Client: The target is a response regulator transcription factor from an unclassified Anaeromyxobacter, possibly just one domain of it.

Target sequence: MSLNVLLVEPDTALADEIRRAFGPAGLEVTSLPAGEQAVERCRQAQPDLILLAAELPDMSGFSVCNRLKRASQAVPLLLYTADATDAAIEAHRATRTRADDYLRKPFEMAELLGRAAALLHG

Starting minibinder: MLAKFTFKEIKSFIKLLKKAGALNALITFIIAVLEYIKKRKFYLKLIKETKGKDKKLYKKYKDALEAVDVKYQAKFEDIAYDNLGEEAFKQN

Co-folded model of the target and the binder:
Amino acid sequence: MSLNVLLVEPDTALADEIRRAFGPAGLEVTSLPAGEQAVERCRQAQPDLILLAAELPDMSGFSVCNRLKRASQAVPLLLYTADATDAAIEAHRATRTRADDYLRKPFEMAELLGRAAALLHG
Amino acid sequence: MLAKFTFKEIKSFIKLLKKAGALNALITFIIAVLEYIKKRKFYLKLIKETKGKDKKLYKKYKDALEAVDVKYQAKFEDIAYDNLGEEAFKQN
Repeated sequence: MSLNVLLVEPDTALADEIRRAFGPAGLEVTSLPAGEQAVERCRQAQPDLILLAAELPDMSGFSVCNRLKRASQAVPLLLYTADATDAAIEAHRATRTRADDYLRKPFEMAELLGRAAALLHG
Repeated sequence: MLAKFTFKEIKSFIKLLKKAGALNALITFIIAVLEYIKKRKFYLKLIKETKGKDKKLYKKYKDALEAVDVKYQAKFEDIAYDNLGEEAFKQN
């Protein structure tokens, strides 16, 4: 029995790396390269966890987070970023549609997996 | 830059609020847009004045502008959602 992870990440190499790291832990990763599809995908099949890049080709990952949290507050969401400042993260954390966790790139797969596990079990 | 996507959404939300006849929500939304434009202009001026002159302040103001964009994007979406629900975010 596996848990389902929705990953919104345009970098296919990173998406593949995450899938390879998460699979052995029983986490089946479905990936989308852009933000517009994420809300509809969650309506079709609600995942157990969302991993979301802030840097997307079509919209801000913060805005995707806003939409996903309005659609389902119950699904834990980790937002990660290469470029957003601490000020931007803290501004978003103060909103009604804040992520459940925030993580800066670069990160080790072990750190990402540990945070994912915490969100799934905490 | 987040601002490009934000202004596209602002135009859409104004149109939808007008169509819905939600006058009080529309006024609240426009006030928030003007506040956002004022805050952006303020930090853009400070960024311009410190560029090449004070690296620490320049970074501080760039960071503050990014925080303003994030804060107001969420605020605009909240007003739209509270008054229009999911319909505000549908693409056609």

How does this design sit?

Consultant: Every structure and binding outcome here is a model's prediction, not a measurement. The binder lies mainly along its third helix, where D63, E66, A67, V70 and A74 meet a target patch including F62, T85, A87, A88, A91, H92 and T95. Further along, binder E77, D78, D82 and E86 pair with the target's R70, R96 and R43. The first helix adds contacts around target M59 and R67.

Client: True or false: relative to the starting design, F5E/F29L would favor predicted binding.

Consultant: True, by prediction, and this mutant becomes the current lead. In the first helix, F5 rests against target D58 and M59, whereas E5 hydrogen bonds to target S63, as binder Q73 now does too. Position 29, in the second helix, has no stable target contact either way. A polar partner may suit that serine, but neither edit is tested alone.

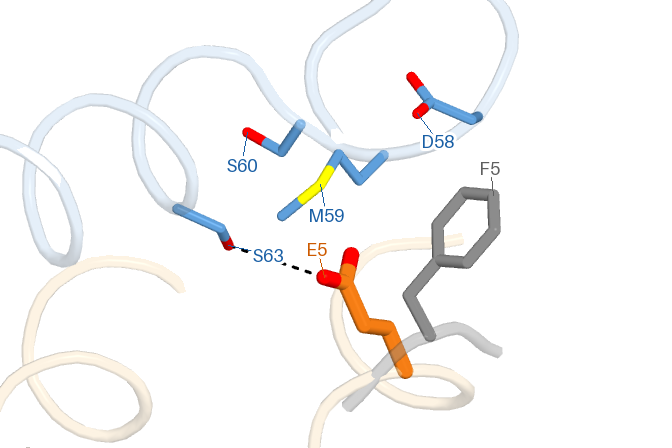
F5E beside target D58, M59, S60 and S63, with the old side chain gray, the new one orange and target residues blue. Throughout, dashed lines are the polar contacts of just the one model drawn; only those that persist from model to model count as bonds in the text.

Client: Is the A74Q mutant predicted to bind less well than the current lead?

Consultant: Yes, far less well in the prediction. A74, in the third helix, sits against target T95 while its backbone hydrogen bonds to target R70. With glutamine, no reliable pose emerges, perhaps because the helix lies too close for a longer side chain.

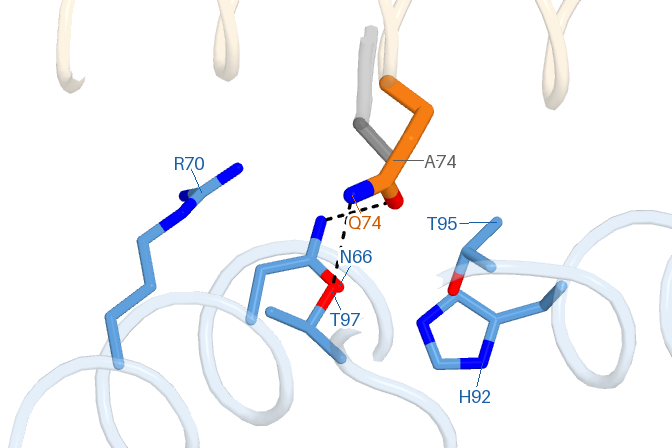
A74Q with target N66, R70, H92, T95 and T97.

Client: How does I30L alter the way the binder recognises the target?

Consultant: Predicted recognition improves, and I30L joins the current lead. Neither residue at this second-helix position keeps a target contact, so contacts don't explain the gain. Leucine generally favors helices more than isoleucine, which might help the fold.

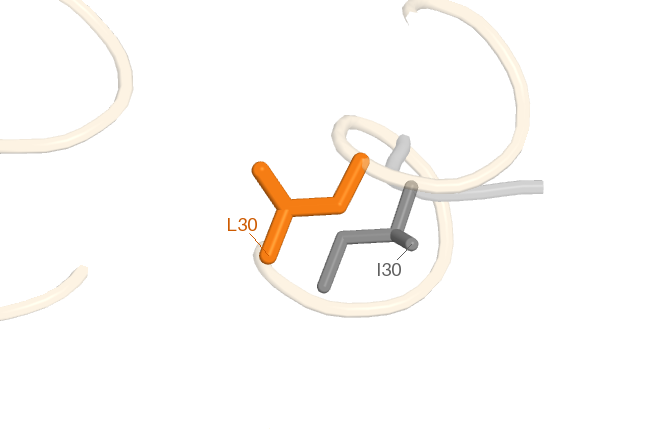
I30L, with no target residue near enough to draw.

Client: Would D78R/E86R be expected to bind less well than the current lead?

Consultant: Yes, much weaker binding is predicted. Binder D78 forms salt bridges with target R70 and R96, and E86, in the loop after the third helix, forms one with target R43. The mutant has no dependable pose. Placing positive charges opposite arginines is the likely problem, though the two edits can't be separated.

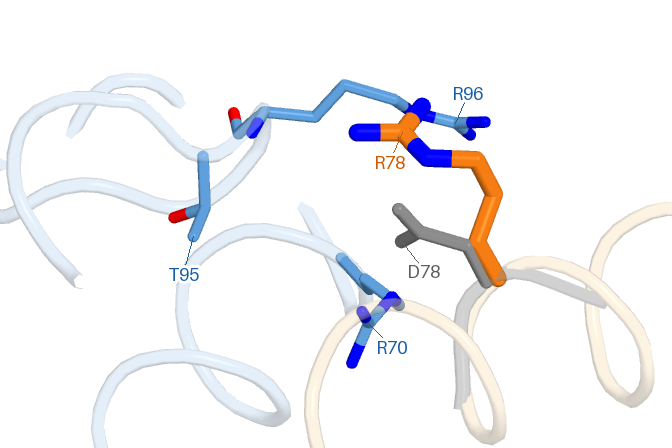
D78R with target R70, T95 and R96, the mutant overlaid on the earlier design's pose.

Client: Could you help me understand the effect of D78N on recognition?

Consultant: Predicted recognition suffers. Asparagine still lies against target R96 and hydrogen bonds to target R70, but both salt bridges disappear. Since the shape hardly changes, the negative charge itself appears to matter.

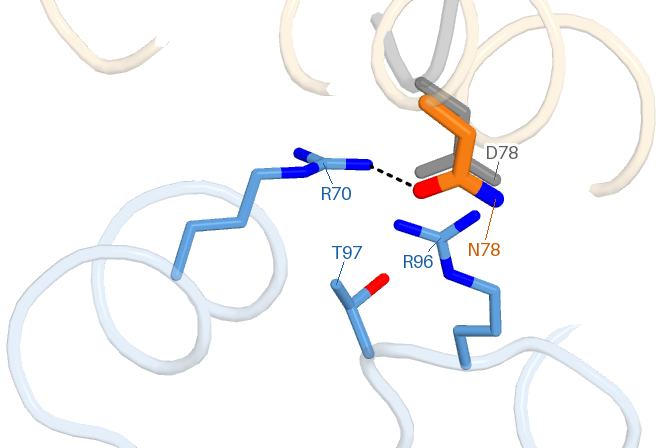
D78N with target R70, R96 and T97.

Client: True or false: relative to the current lead, E86D/Q91H would favor predicted binding.

Consultant: False; predicted binding is about the same, so the current lead stays. The shorter D86 loses the salt bridge to target R43, and H91 loses the glancing contact that loop residue Q91 makes with target E36. Both contacts seem dispensable.

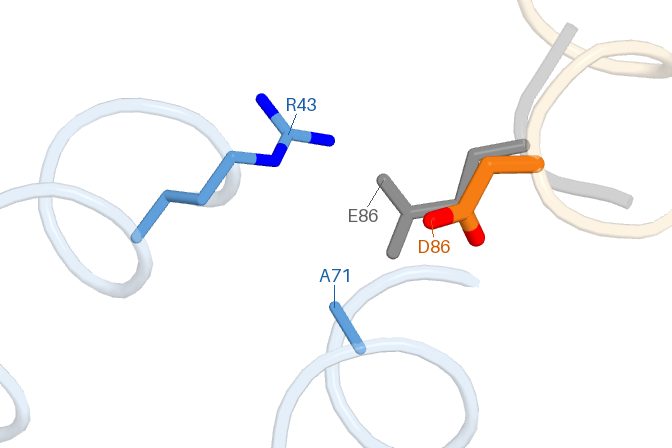
E86D with target R43 and A71.

Client: Is the A74I mutant predicted to bind less well than the current lead?

Consultant: Yes, the prediction is far worse. Alanine's fit against target T95 and R70 gives way to no trustworthy pose. Hydrophobic isoleucine fares like polar glutamine, which points to size more than polarity.

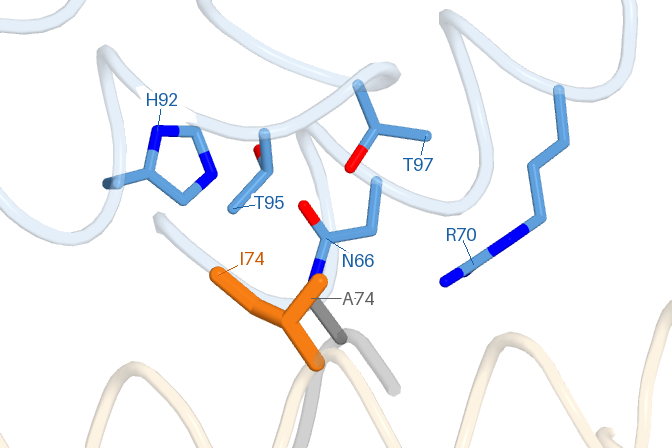
A74I with target N66, R70, H92, T95 and T97.

Client: How does Q73F/D82E alter recognition?

Consultant: It worsens sharply in the model. In the third helix, Q73 only grazes target S63 and N66 in the current lead, while F73 settles against that serine. E82 keeps the salt bridge to target R96, but binder D78 loses its hold on that arginine, and binder F89 leaves target R70. Disturbing this arginine cluster may be the cost, and either edit could be responsible.

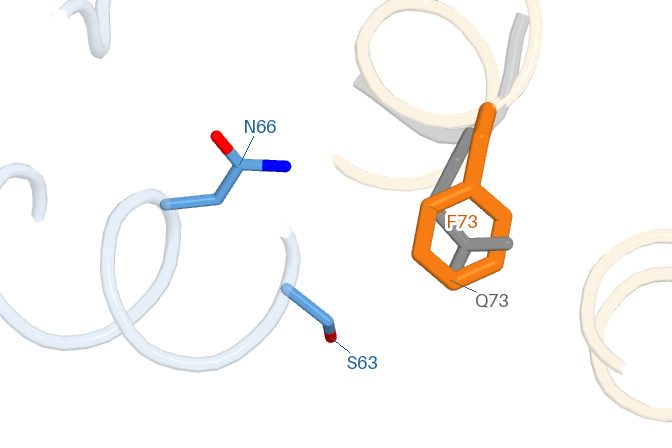
Q73F with target S63 and N66.

Client: Would L2N be expected to bind less well than the current lead?

Consultant: No, comparable binding is expected, and the edit isn't kept. L2, at the start of the first helix, touches target S60, while asparagine makes no lasting contact. Leucine against a small polar residue probably contributes little.

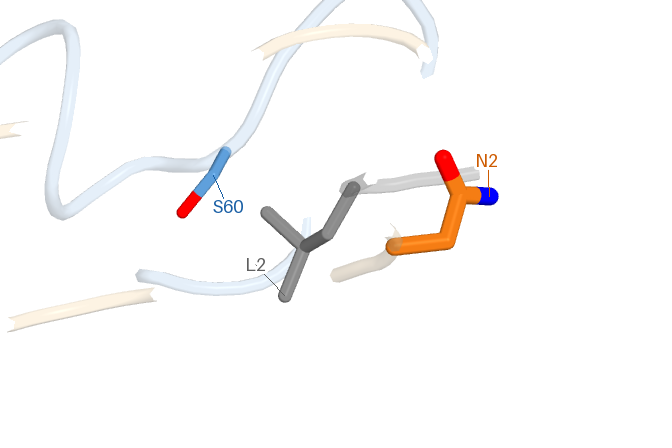
L2N with target S60.

Client: I wonder how D82S/E86Q affects recognition.

Consultant: Predicted recognition suffers badly, with no reliable pose. Both edits remove acids, which pair with target R96 and R43 respectively. Since E86D/Q91H gives up the R43 bridge harmlessly, I suspect D82S, but it isn't isolated.

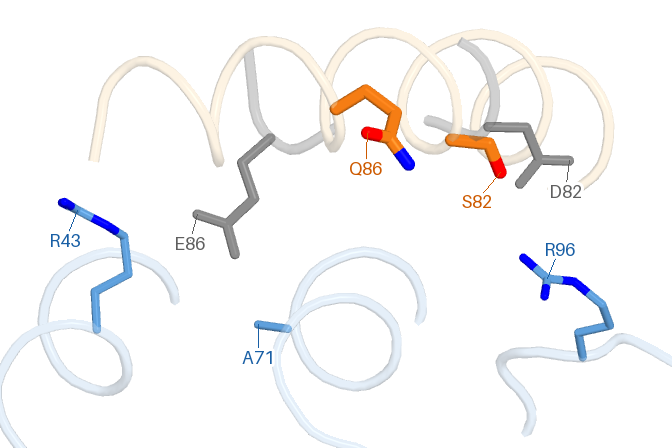
D82S/E86Q with target R43, A71 and R96.

Client: True or false: relative to the current lead, E86L/F89N would favor predicted binding.

Consultant: False; it is predicted to disfavor binding. These loop edits remove the salt bridge to target R43 and the packing of F89 against target R70. Binder E77 gains contact with target N66, apparently without compensating. Losing the aromatic ring or the loop's negative charge could each matter.

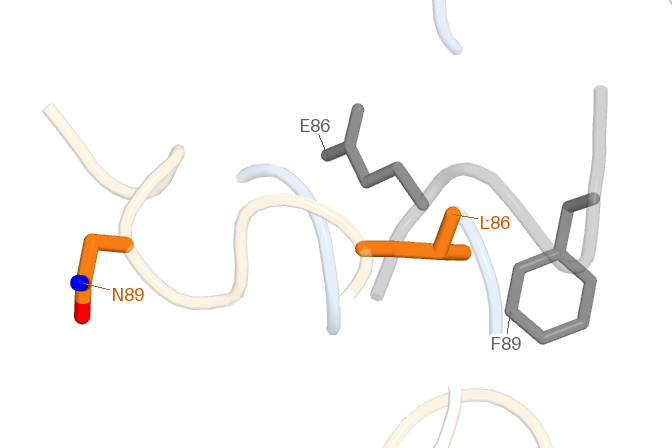
E86L/F89N, with the old binder overlaid on the new pose and no target residue near enough to draw.

Client: Is the E9Q mutant predicted to bind less well than the current lead?

Consultant: No, about as well by prediction, so the current lead stands. E9, in the first helix, forms a salt bridge with target R67, and glutamine holds no contact. Unlike binder D78, this acid seems to add little.

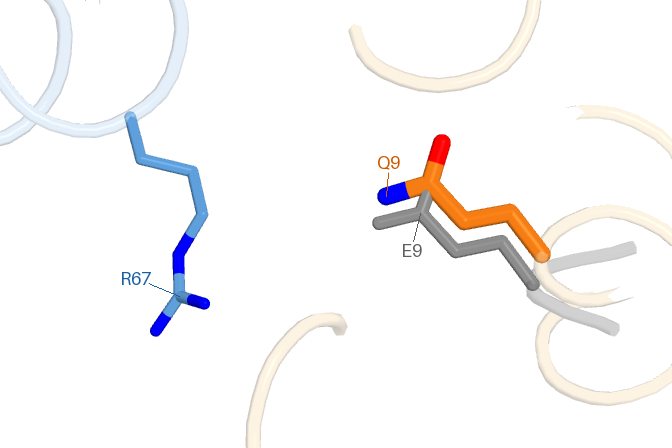
E9Q with target R67.

Client: How does V70Y alter recognition?

Consultant: Computed recognition worsens greatly. Binder V70, in the third helix, nestles against target A88, A91 and H92. Tyrosine keeps A88 and reaches target F62, but loses A91 and H92. The ring is probably too large to sit where valine does.

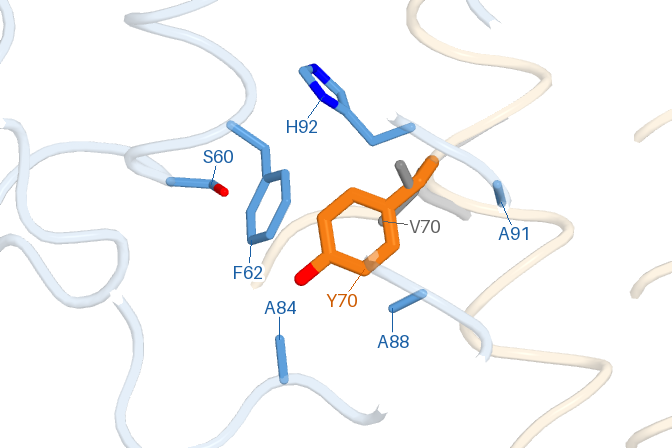
V70Y with target S60, F62, A84, A88, A91 and H92.

Client: Would D63A/D78Y be expected to bind less well than the current lead?

Consultant: Yes, far weaker binding is predicted, and no convincing pose forms. Binder D63 normally leans on target T85, and D78 bridges target R70 and R96. Losing the charge at 78 plausibly contributes, given D78N, but the share due to D63A is unknown.

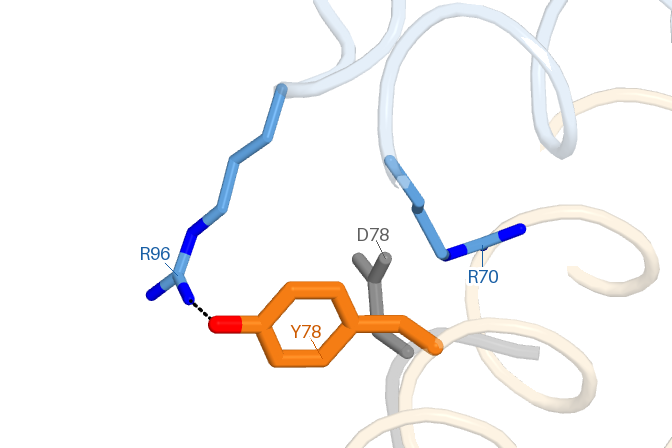
D78Y with target R70 and R96.

Client: Could you help me understand the effect of E77Q?

Consultant: Predicted recognition improves, making this the current lead. E77, in the third helix, has a hydrogen bond to target N66 and a salt bridge to target R70. Q77 hydrogen bonds to both and to target S63. An amide can donate as well as accept hydrogen bonds, which may suit this polar cluster. Elsewhere, binder M1 gains contact with target D58, and F89 leaves target R70.

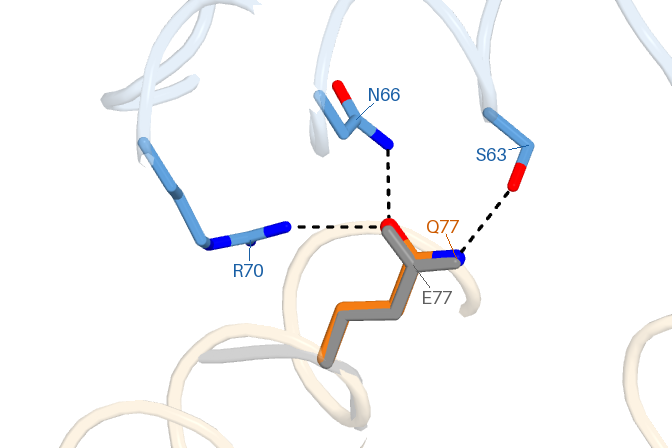
E77Q with target S63, N66 and R70.

Client: True or false: relative to the current lead, A74F would favor predicted binding.

Consultant: False; it would strongly disfavor predicted binding. Phenylalanine touches target T95, R96 and T97, but the backbone hydrogen bond to target R70 goes. Binder Q77 also loses its bond to that arginine, and D78 its packing on target R96. Again bulk seems to be the trouble, with the ring's new contacts coming at its neighbors' expense.

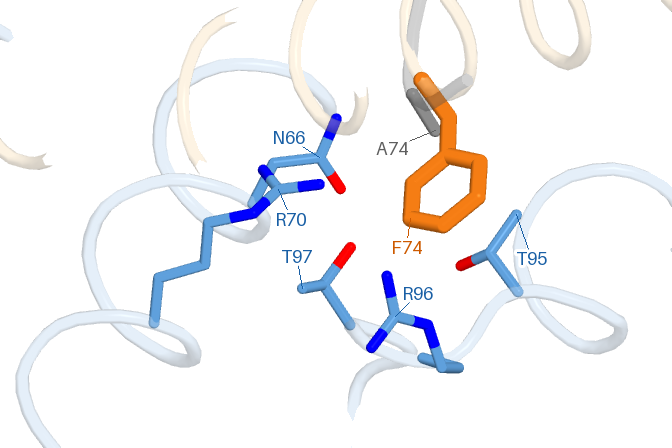
A74F with target N66, R70, T95, R96 and T97.

Client: Is the K39A/D63S mutant predicted to bind less well than the current lead?

Consultant: No, it is predicted to bind better and becomes the current lead. Binder S63 keeps aspartate's packing against target T85 and adds a hydrogen bond to it, while binder E66 gains one to that threonine's backbone. Binder M1 slips off target D58. Position 39, in the second helix, stays clear of the target. A small hydroxyl may let the helix settle closer, though K39A could also contribute.

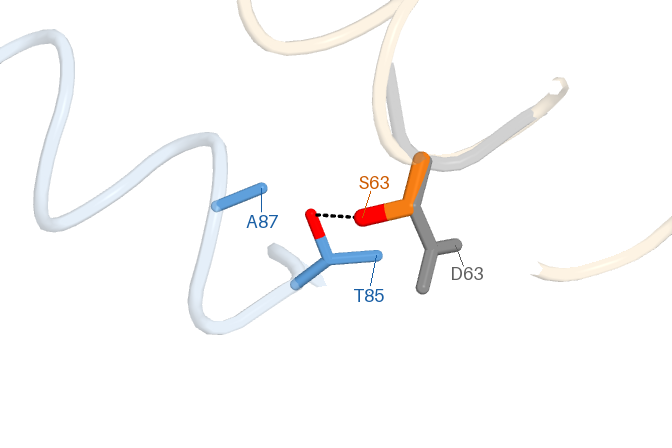
D63S with target T85 and A87.

Client: How does M1S alter recognition?

Consultant: It worsens markedly in the prediction. The binder's N-terminal methionine lies against target M59, whereas serine has no stable contact, and binder Q77 loses its hydrogen bond to target R70. The hydrophobic contact between methionines may steady the pose.

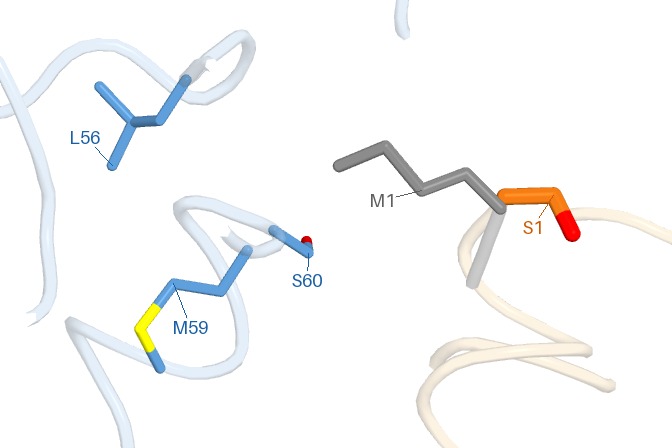
M1S with target L56, M59 and S60.

Client: Which design comes out best overall?

Consultant: The one carrying F5E/F29L/I30L/K39A/D63S/E77Q. Its modelled interface is confident, and its predicted binding is far better than the starting design's.

Final sequence: MLAKETFKEIKSFIKLLKKAGALNALITLLIAVLEYIKARKFYLKLIKETKGKDKKLYKKYKSALEAVDVKYQAKFQDIAYDNLGEEAFKQN

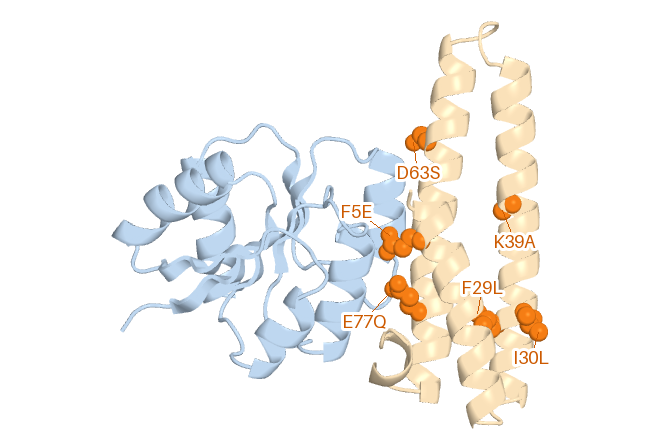
The whole final complex, with the target pale blue, the binder pale orange and side chains that differ from the start as orange spheres.

Client: So what does this target want from a binder?

Consultant: The predictions favor a closely fitting third helix, with alanine at binder position 74 against target T95 and compact valine at 70 against target F62, A91 and H92. They favor aspartate at 78 between target R70 and R96, and probably at 82 beside R96. Charge isn't preferred everywhere: neutral glutamine does better at 77, among target S63, N66 and R70.

Toward the edges, they favor methionine at binder position 1 against target M59, and leucine at 30 away from the interface. Glutamate at 5 and serine at 63 supply hydrogen bonds to target S63 and T85 respectively, though each arrives with a second edit. The contacts from binder positions 2 and 9 look optional, as does the salt bridge from 86, although replacing E86 and F89 together costs predicted binding.

Above all, the predictions argue against adding bulk at binder positions 70 and 74, removing the charge at 78, or trading the N-terminal methionine for a small polar residue.